A phenylalanine at the very end of the target chain marks this site on an archaeal nucleotide pyrophosphohydrolase. Both helices of a 94-residue minibinder meet it, and the first also runs along a largely hydrophobic surface of the target's helices. All structures and binding effects described here are computed rather than measured.

Target sequence: MKKISADYERVLEENLKNELIWLEEEFDLLFKSKKDELTDEDIKLGNQILNNIIDNLNLINDEDLLTSLALSLERIENSYPEFF

Starting binder, the first parent sequence: DRRRENRLRRKYRNLLRDNVLLMFQVINSFFAIADNKNKLSRAIAAGSSGEIIDFYASSVEYYKAEKASLKAQIVTTRAQMAETEAQIAAVEAA

Modelled complex:
């Protein structure tokens, strides 16, 4: 990591938060409609978002970001427990 | 005491990261199940070989089992987080 790593982490944090918001919205649409109607494009996009998040998660030491991610995921889990 | 608190806070942060990672991996299993169900359905409709059909069917069952395993790990991780959080609170109250 270079001297500008603090700015890089901020950009990464914002990107992860935006990806999680988008994933949450995608889940709301999927779970409200019908799970058996997922398209290949939906699955591909979900996989891309998940892989990006997973690949970067080990780089995150910011407890506030991790807490925010955990709370968003718990909200999704509480809303759709039969699918987690 | 301040060293112990710092170790406990690092432990908590690592458990929190593990919990978040495991939850994303559960979601990944959901998409993997959906993907393989779609491929299975199309392979059957296309008259594909039994070997191909069996591969996709087995993949669905594999990811269902992986999802169950990940959910069990989340339960354990959350219990460890709660224990660690209580230990931090005890140190802070002292």
């Amino acid at each position: 990591m270079k001297k500008i790593s603090a700015d890089y982490e901020r950009v990464l944090e914002e990107n992860l938060k935006n990806e999680l918001i988008w994933l949450e919205e995608e889940f709301d649409l999927l779970f409200k409609s019908k799970k058996d109607e997922l398209t290949d494009e939906d699955i591909k996009l979900g996989n891309q978002i998940l892989n990006n998040i997973i690949d970067n998660l080990n780089l995150i030491n910011d407890e506030d970001l991790l807490t925010s991610l955990a709370l968003s995921l718990e909200r999704i889990e509480n809303s759709y427990p039969e699918f987690f | 005491d301040r060293r112990r608190e710092n170790r406990l806070r690092r432990k908590y942060r690592n458990l929190l990261r593990d919990n978040v990672l495991l939850m994303f991996q559960v979601i990944n299993s959901f998409f993997a199940i959906a993907d393989n169900k779609n491929k299975l359905s199309r392979a059957i409709a296309a008259g594909s070989s039994g070997e191909i059909i069996d591969f996709y069917a087995s993949s669905v069952e594999y990811y269902k089992a992986e999802k169950a395993s990940l959910k069990a790990q989340i339960v354990t991780t959350r219990a460890q987080m709660a224990e660690t959080e209580a230990q931090i609170a005890a140190v802070e109250a002292a």

## Step 1: I27R + K67H

I27R + K67H is predicted to weaken binding greatly, and the variant cannot be placed reliably. In the parent sequence, binder Ile27 lies against target Phe27, Leu50 and Phe84, while binder Lys67 hydrogen-bonds to the backbone of target Phe83. Burying a charge at position 27 is a plausible cause, but either substitution could contribute.

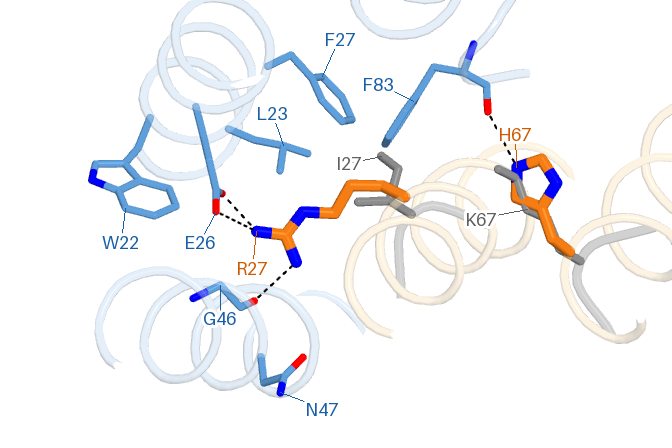
I27R + K67H near target Leu23, Phe27 and Phe83, with old side chains gray, new ones orange and target residues blue. Each close-up shows one of several predicted models, with close polar atoms joined by dashes; the text follows the consensus of the predictions, so the two can differ.

## Step 2: F24R

With F24R, computed binding goes down sharply. Binder Phe24 sits among target Leu20, Leu50, Ile53, Ile54 and Leu73, whereas the arginine variant has no dependable binding arrangement. This nonpolar pocket probably cannot repay the cost of stripping water from a charge.

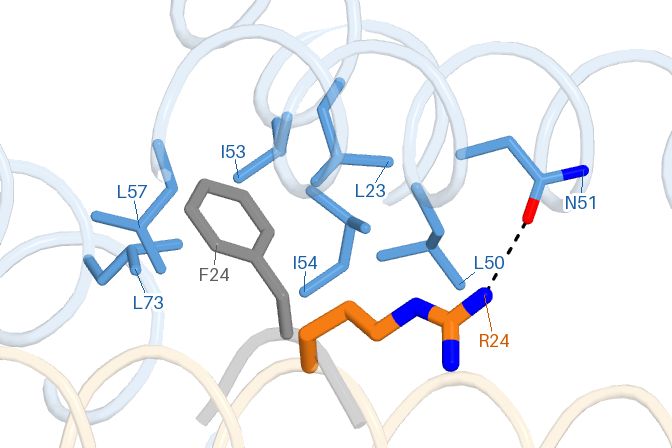
F24R beside target Leu50, Ile53, Ile54 and Leu73.

## Step 3: N28Q

N28Q is predicted to stabilize the complex. Binder Asn28 only grazes target Asn47 and Leu50. Glutamine, one methylene longer, rests against target Leu50 and Ile54 and hydrogen-bonds to Asn51, so the added reach likely explains the gain. N28Q joins the parent sequence.

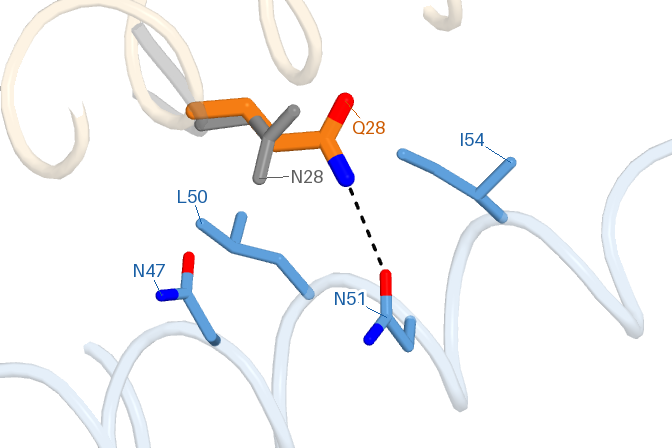
N28Q with target Asn47, Leu50, Asn51 and Ile54.

## Step 4: R9K + F24R

R9K + F24R scores below the parent sequence. Binder Arg24 hydrogen-bonds to target Asn51 and touches Ile54 but gives up the rest of phenylalanine's pocket. Binder position 9 loses only a marginal contact with target Glu63, which makes the lost hydrophobic packing the likelier cause.

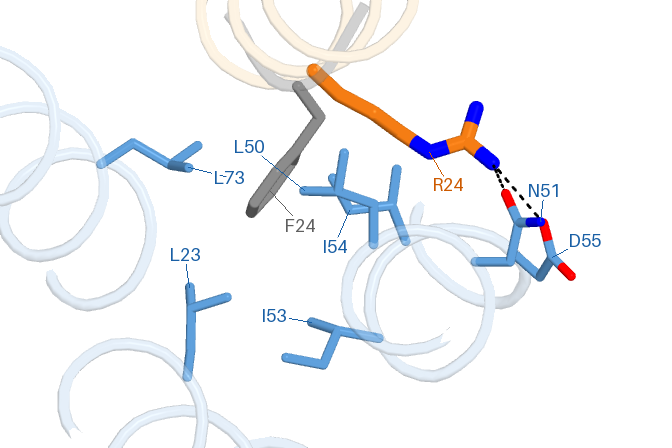
F24R near target Leu50, Asn51, Ile54 and Asp55.

## Step 5: L16I + F31S

L16I + F31S is predicted to destabilize the complex severely, leaving no trustworthy model of it. In the parent sequence, binder Leu16 meets target Leu66 and Thr67, and binder Phe31 covers a patch that includes target Phe27, Leu38, Ile43, Gly46 and Leu50. Small, polar serine presumably cannot fill that space, although L16I may share the blame.

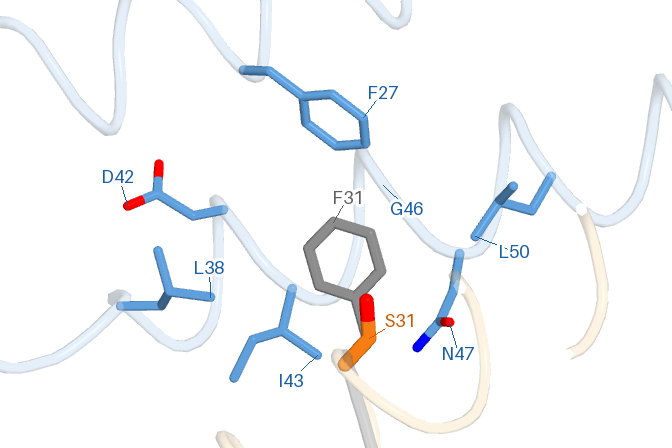
F31S, laid onto the parent's pose, with target Phe27, Ile43, Gly46 and Leu50.

## Step 6: I27F + Q28W

Computed binding goes down with I27F + Q28W. The binder's new phenylalanine keeps isoleucine's partners and also reaches target Leu73 and Ile76. Binder Trp28, however, only skims the surface and loses the hydrogen bond to target Asn51. That loss may outweigh the added packing, or both rings may fit poorly.

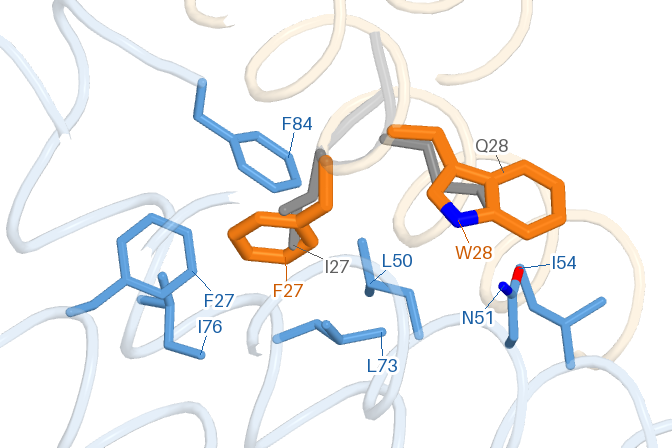
I27F + Q28W among target Phe27, Leu50, Asn51, Ile76 and Phe84.

## Step 7: F24L

F24L is predicted to strengthen binding. Binder Leu24 no longer reaches target Leu20 but retains Leu50, Ile53, Ile54 and Leu73. Elsewhere, binder Met23 gains contact with target Glu74 and Glu77, and binder Arg78 forms a salt bridge to the latter. The smaller side chain may let the helices settle more comfortably. F24L is carried forward.

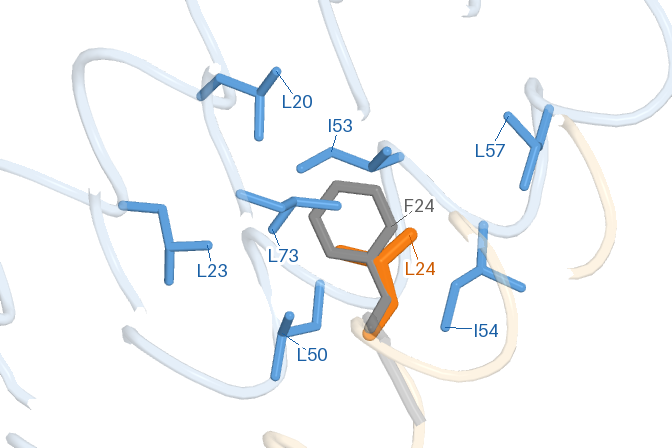
F24L amid target Leu20, Leu50, Ile53, Ile54 and Leu73.

## Step 8: R78Q

R78Q leaves computed binding about the same and is not kept. The salt bridge to target Glu77 disappears, and glutamine finds no lasting partner. Such ion pairs often contribute little, because water solvates the separated charges well.

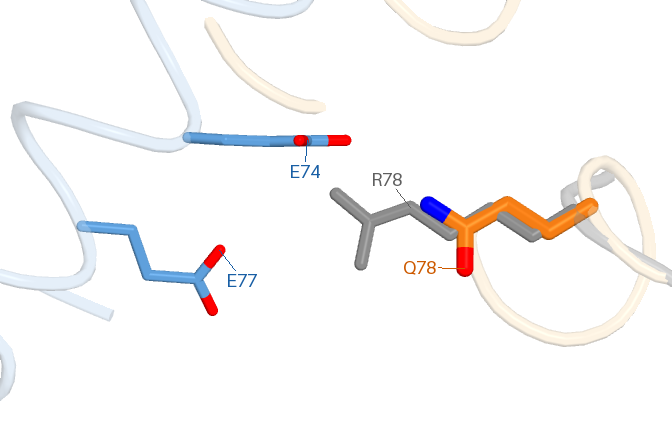
R78Q opposite target Glu74 and Glu77.

## Step 9: R42K

R42K scores level with the parent sequence, which stays unchanged. Lysine preserves arginine's salt bridge to target Asp40, suggesting that either positive side chain serves here.

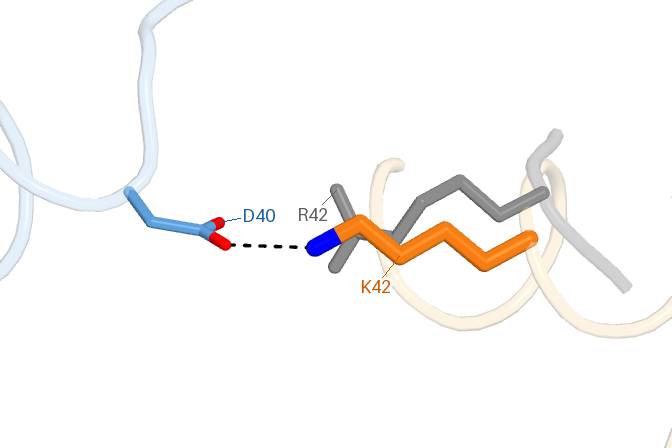
R42K next to target Asp40.

## Step 10: L24W

L24W sends computed binding far down. Tryptophan touches the same target residues as leucine (Leu50, Ile53, Ile54 and Leu73), so the contacts alone do not explain the drop. Crowding is a reasonable inference, since leucine also outperforms the intermediate-sized phenylalanine.

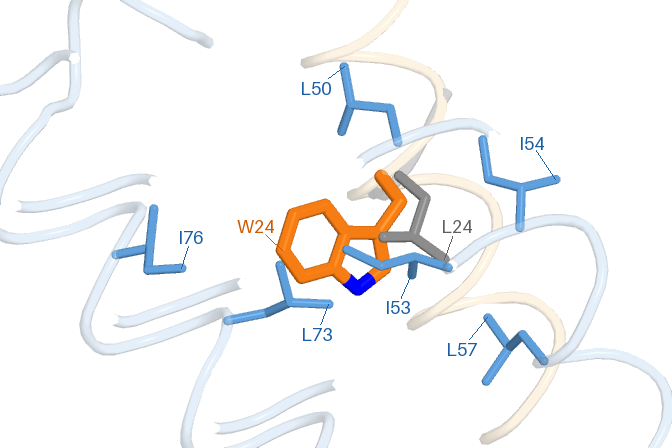
L24W against target Leu50, Ile53, Ile54 and Leu73.

## Step 11: R78I

Predicted binding holds roughly steady with R78I, and the parent sequence keeps arginine. Isoleucine, like glutamine, gives up the salt bridge to target Glu77 without forming a stable contact of its own. Polar and nonpolar replacements thus both suggest that the bridge is dispensable.

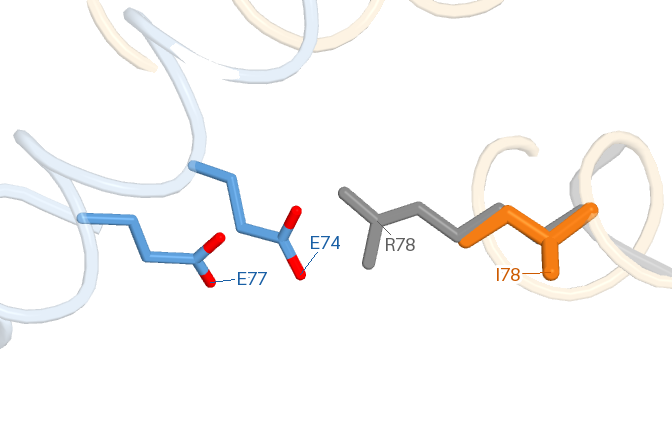
R78I near target Glu74 and Glu77.

## Step 12: V20W + N38H

V20W + N38H scores far below the parent sequence, and its placement on the target is uncertain. Binder Val20 nestles among target Leu57, Leu69, Ala70 and Leu73, where tryptophan may be too bulky. Replacing binder Asn38 also risks its hydrogen bond to the backbone of target Leu38, and the effects cannot be separated.

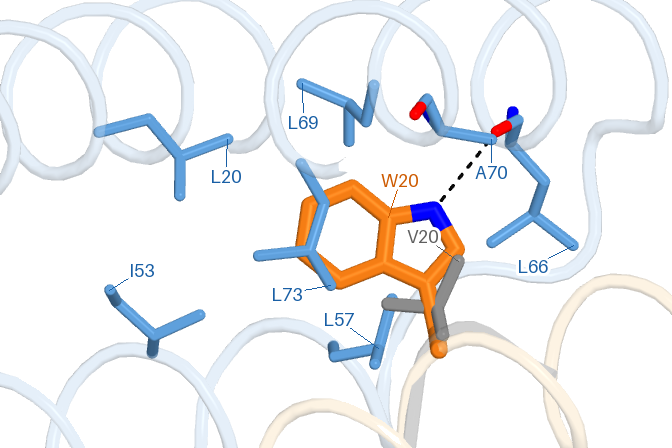
V20W with target Leu57, Leu69, Ala70 and Leu73.

## Step 13: L24K

L24K is predicted to weaken binding. Lysine hydrogen-bonds to target Asn51 and still touches Leu50 and Ile54, but loses Ile53 and Leu73. As with arginine, a new polar contact seems a poor trade for filling the pocket.

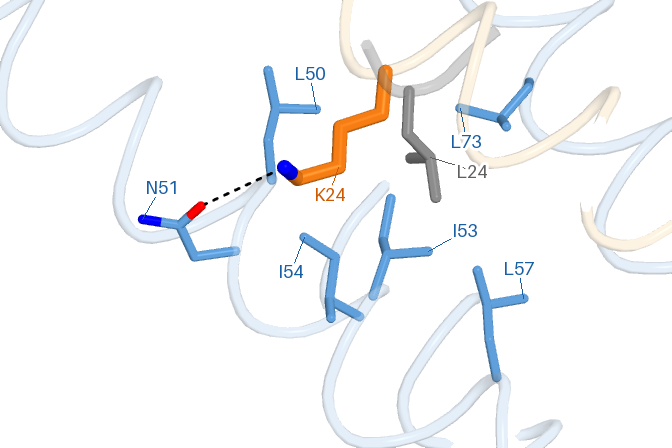
L24K beside target Asn51, Ile53, Ile54 and Leu73.

## Step 14: F30H

F30H makes little difference to computed binding and is not adopted. Histidine stays against target Phe83 and exchanges contact with target Leu38 for a hydrogen bond to the backbone of Glu82. The gain and loss may simply cancel.

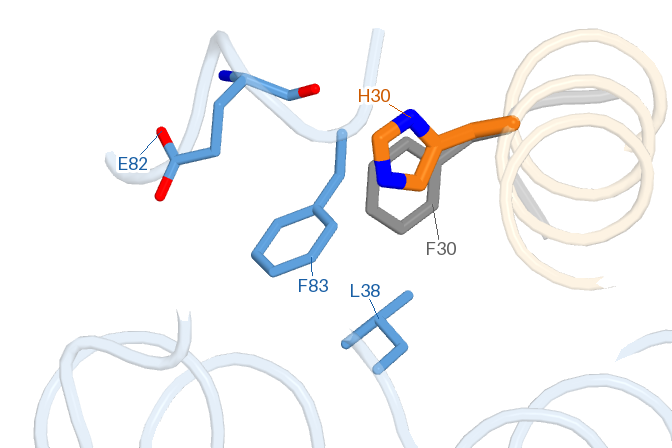
F30H near target Leu38, Glu82 and Phe83.

## Step 15: R17Q + I27A

R17Q + I27A scores about even with the parent sequence, so neither substitution is kept. Binder Arg17 hydrogen-bonds to target Asn61 and the Ile60 backbone, while glutamine bonds to the backbone of target Leu57 instead. Binder Ala27 loses target Phe27 but retains Leu50 and Phe84. Both may be tolerated, or their effects may offset each other.

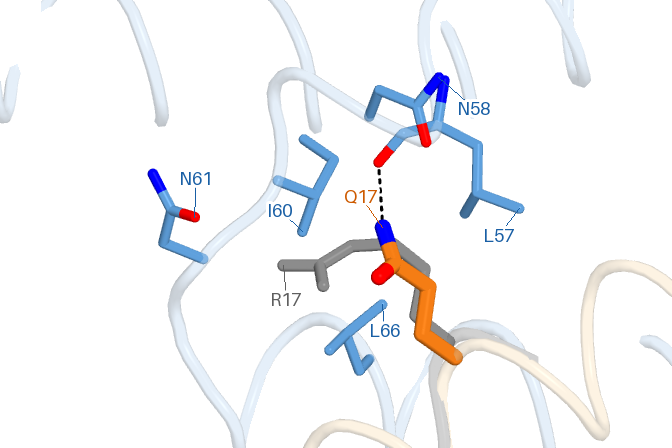
R17Q with target Leu57, Ile60, Asn61 and Leu66.

## Step 16: V20I + I27L

Computed binding goes up with V20I + I27L. Binder Ile20 keeps target Leu57 and Ala70 and trades Leu69 and Leu73 for Leu66. Binder Leu27 adds target Phe83 to Phe27, Leu50 and Phe84. This modest reshaping probably improves the hydrophobic fit, though neither substitution can be credited alone. Both enter the parent sequence.

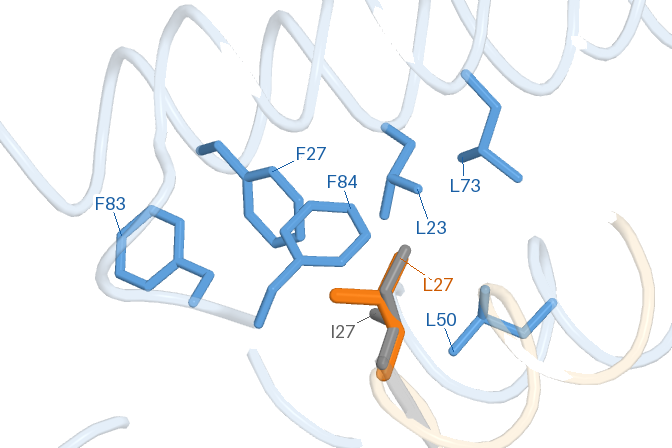
I27L among target Phe27, Leu50, Phe83 and Phe84.

## What the predictions favor

The best design overall carries V20I + F24L + I27L + N28Q. It scores far above the starting binder, and its interface is predicted with confidence.

Final sequence: DRRRENRLRRKYRNLLRDNILLMLQVLQSFFAIADNKNKLSRAIAAGSSGEIIDFYASSVEYYKAEKASLKAQIVTTRAQMAETEAQIAAVEAA

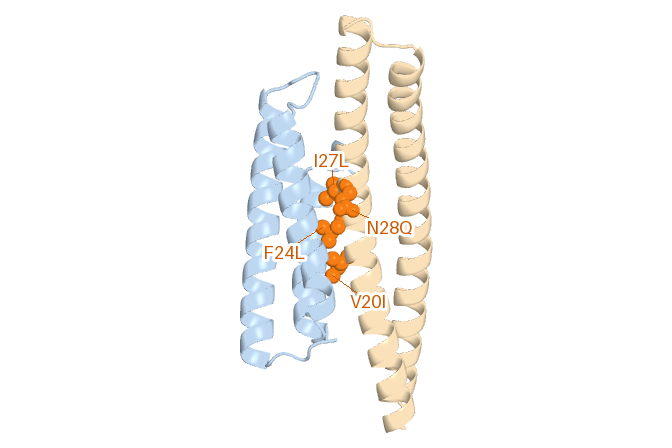
The final complex, with the target pale blue, the binder pale orange and the side chains of V20I + F24L + I27L + N28Q as orange spheres.

The predictions favor a hydrophobic stripe along the binder's first helix, at positions 20, 24, 27 and 31. The clearest preference is for leucine at 24, facing target Leu50, Ile53, Ile54 and Leu73. Isoleucine at 20 and leucine at 27 are favored as a pair, with the leucine reaching the target's terminal phenylalanines. Binder Phe31 covers the patch around target Gly46, and glutamine at 28 borders the stripe, combining packing with a hydrogen bond to target Asn51.

The periphery is more permissive: computed binding changes little with histidine at binder position 30, lysine at 42, or glutamine or isoleucine at 78. The predictions argue most directly against a positive charge or tryptophan at 24. On the weaker evidence of paired substitutions, they also disfavor tryptophan at 20 or 28, arginine at 27 and serine at 31.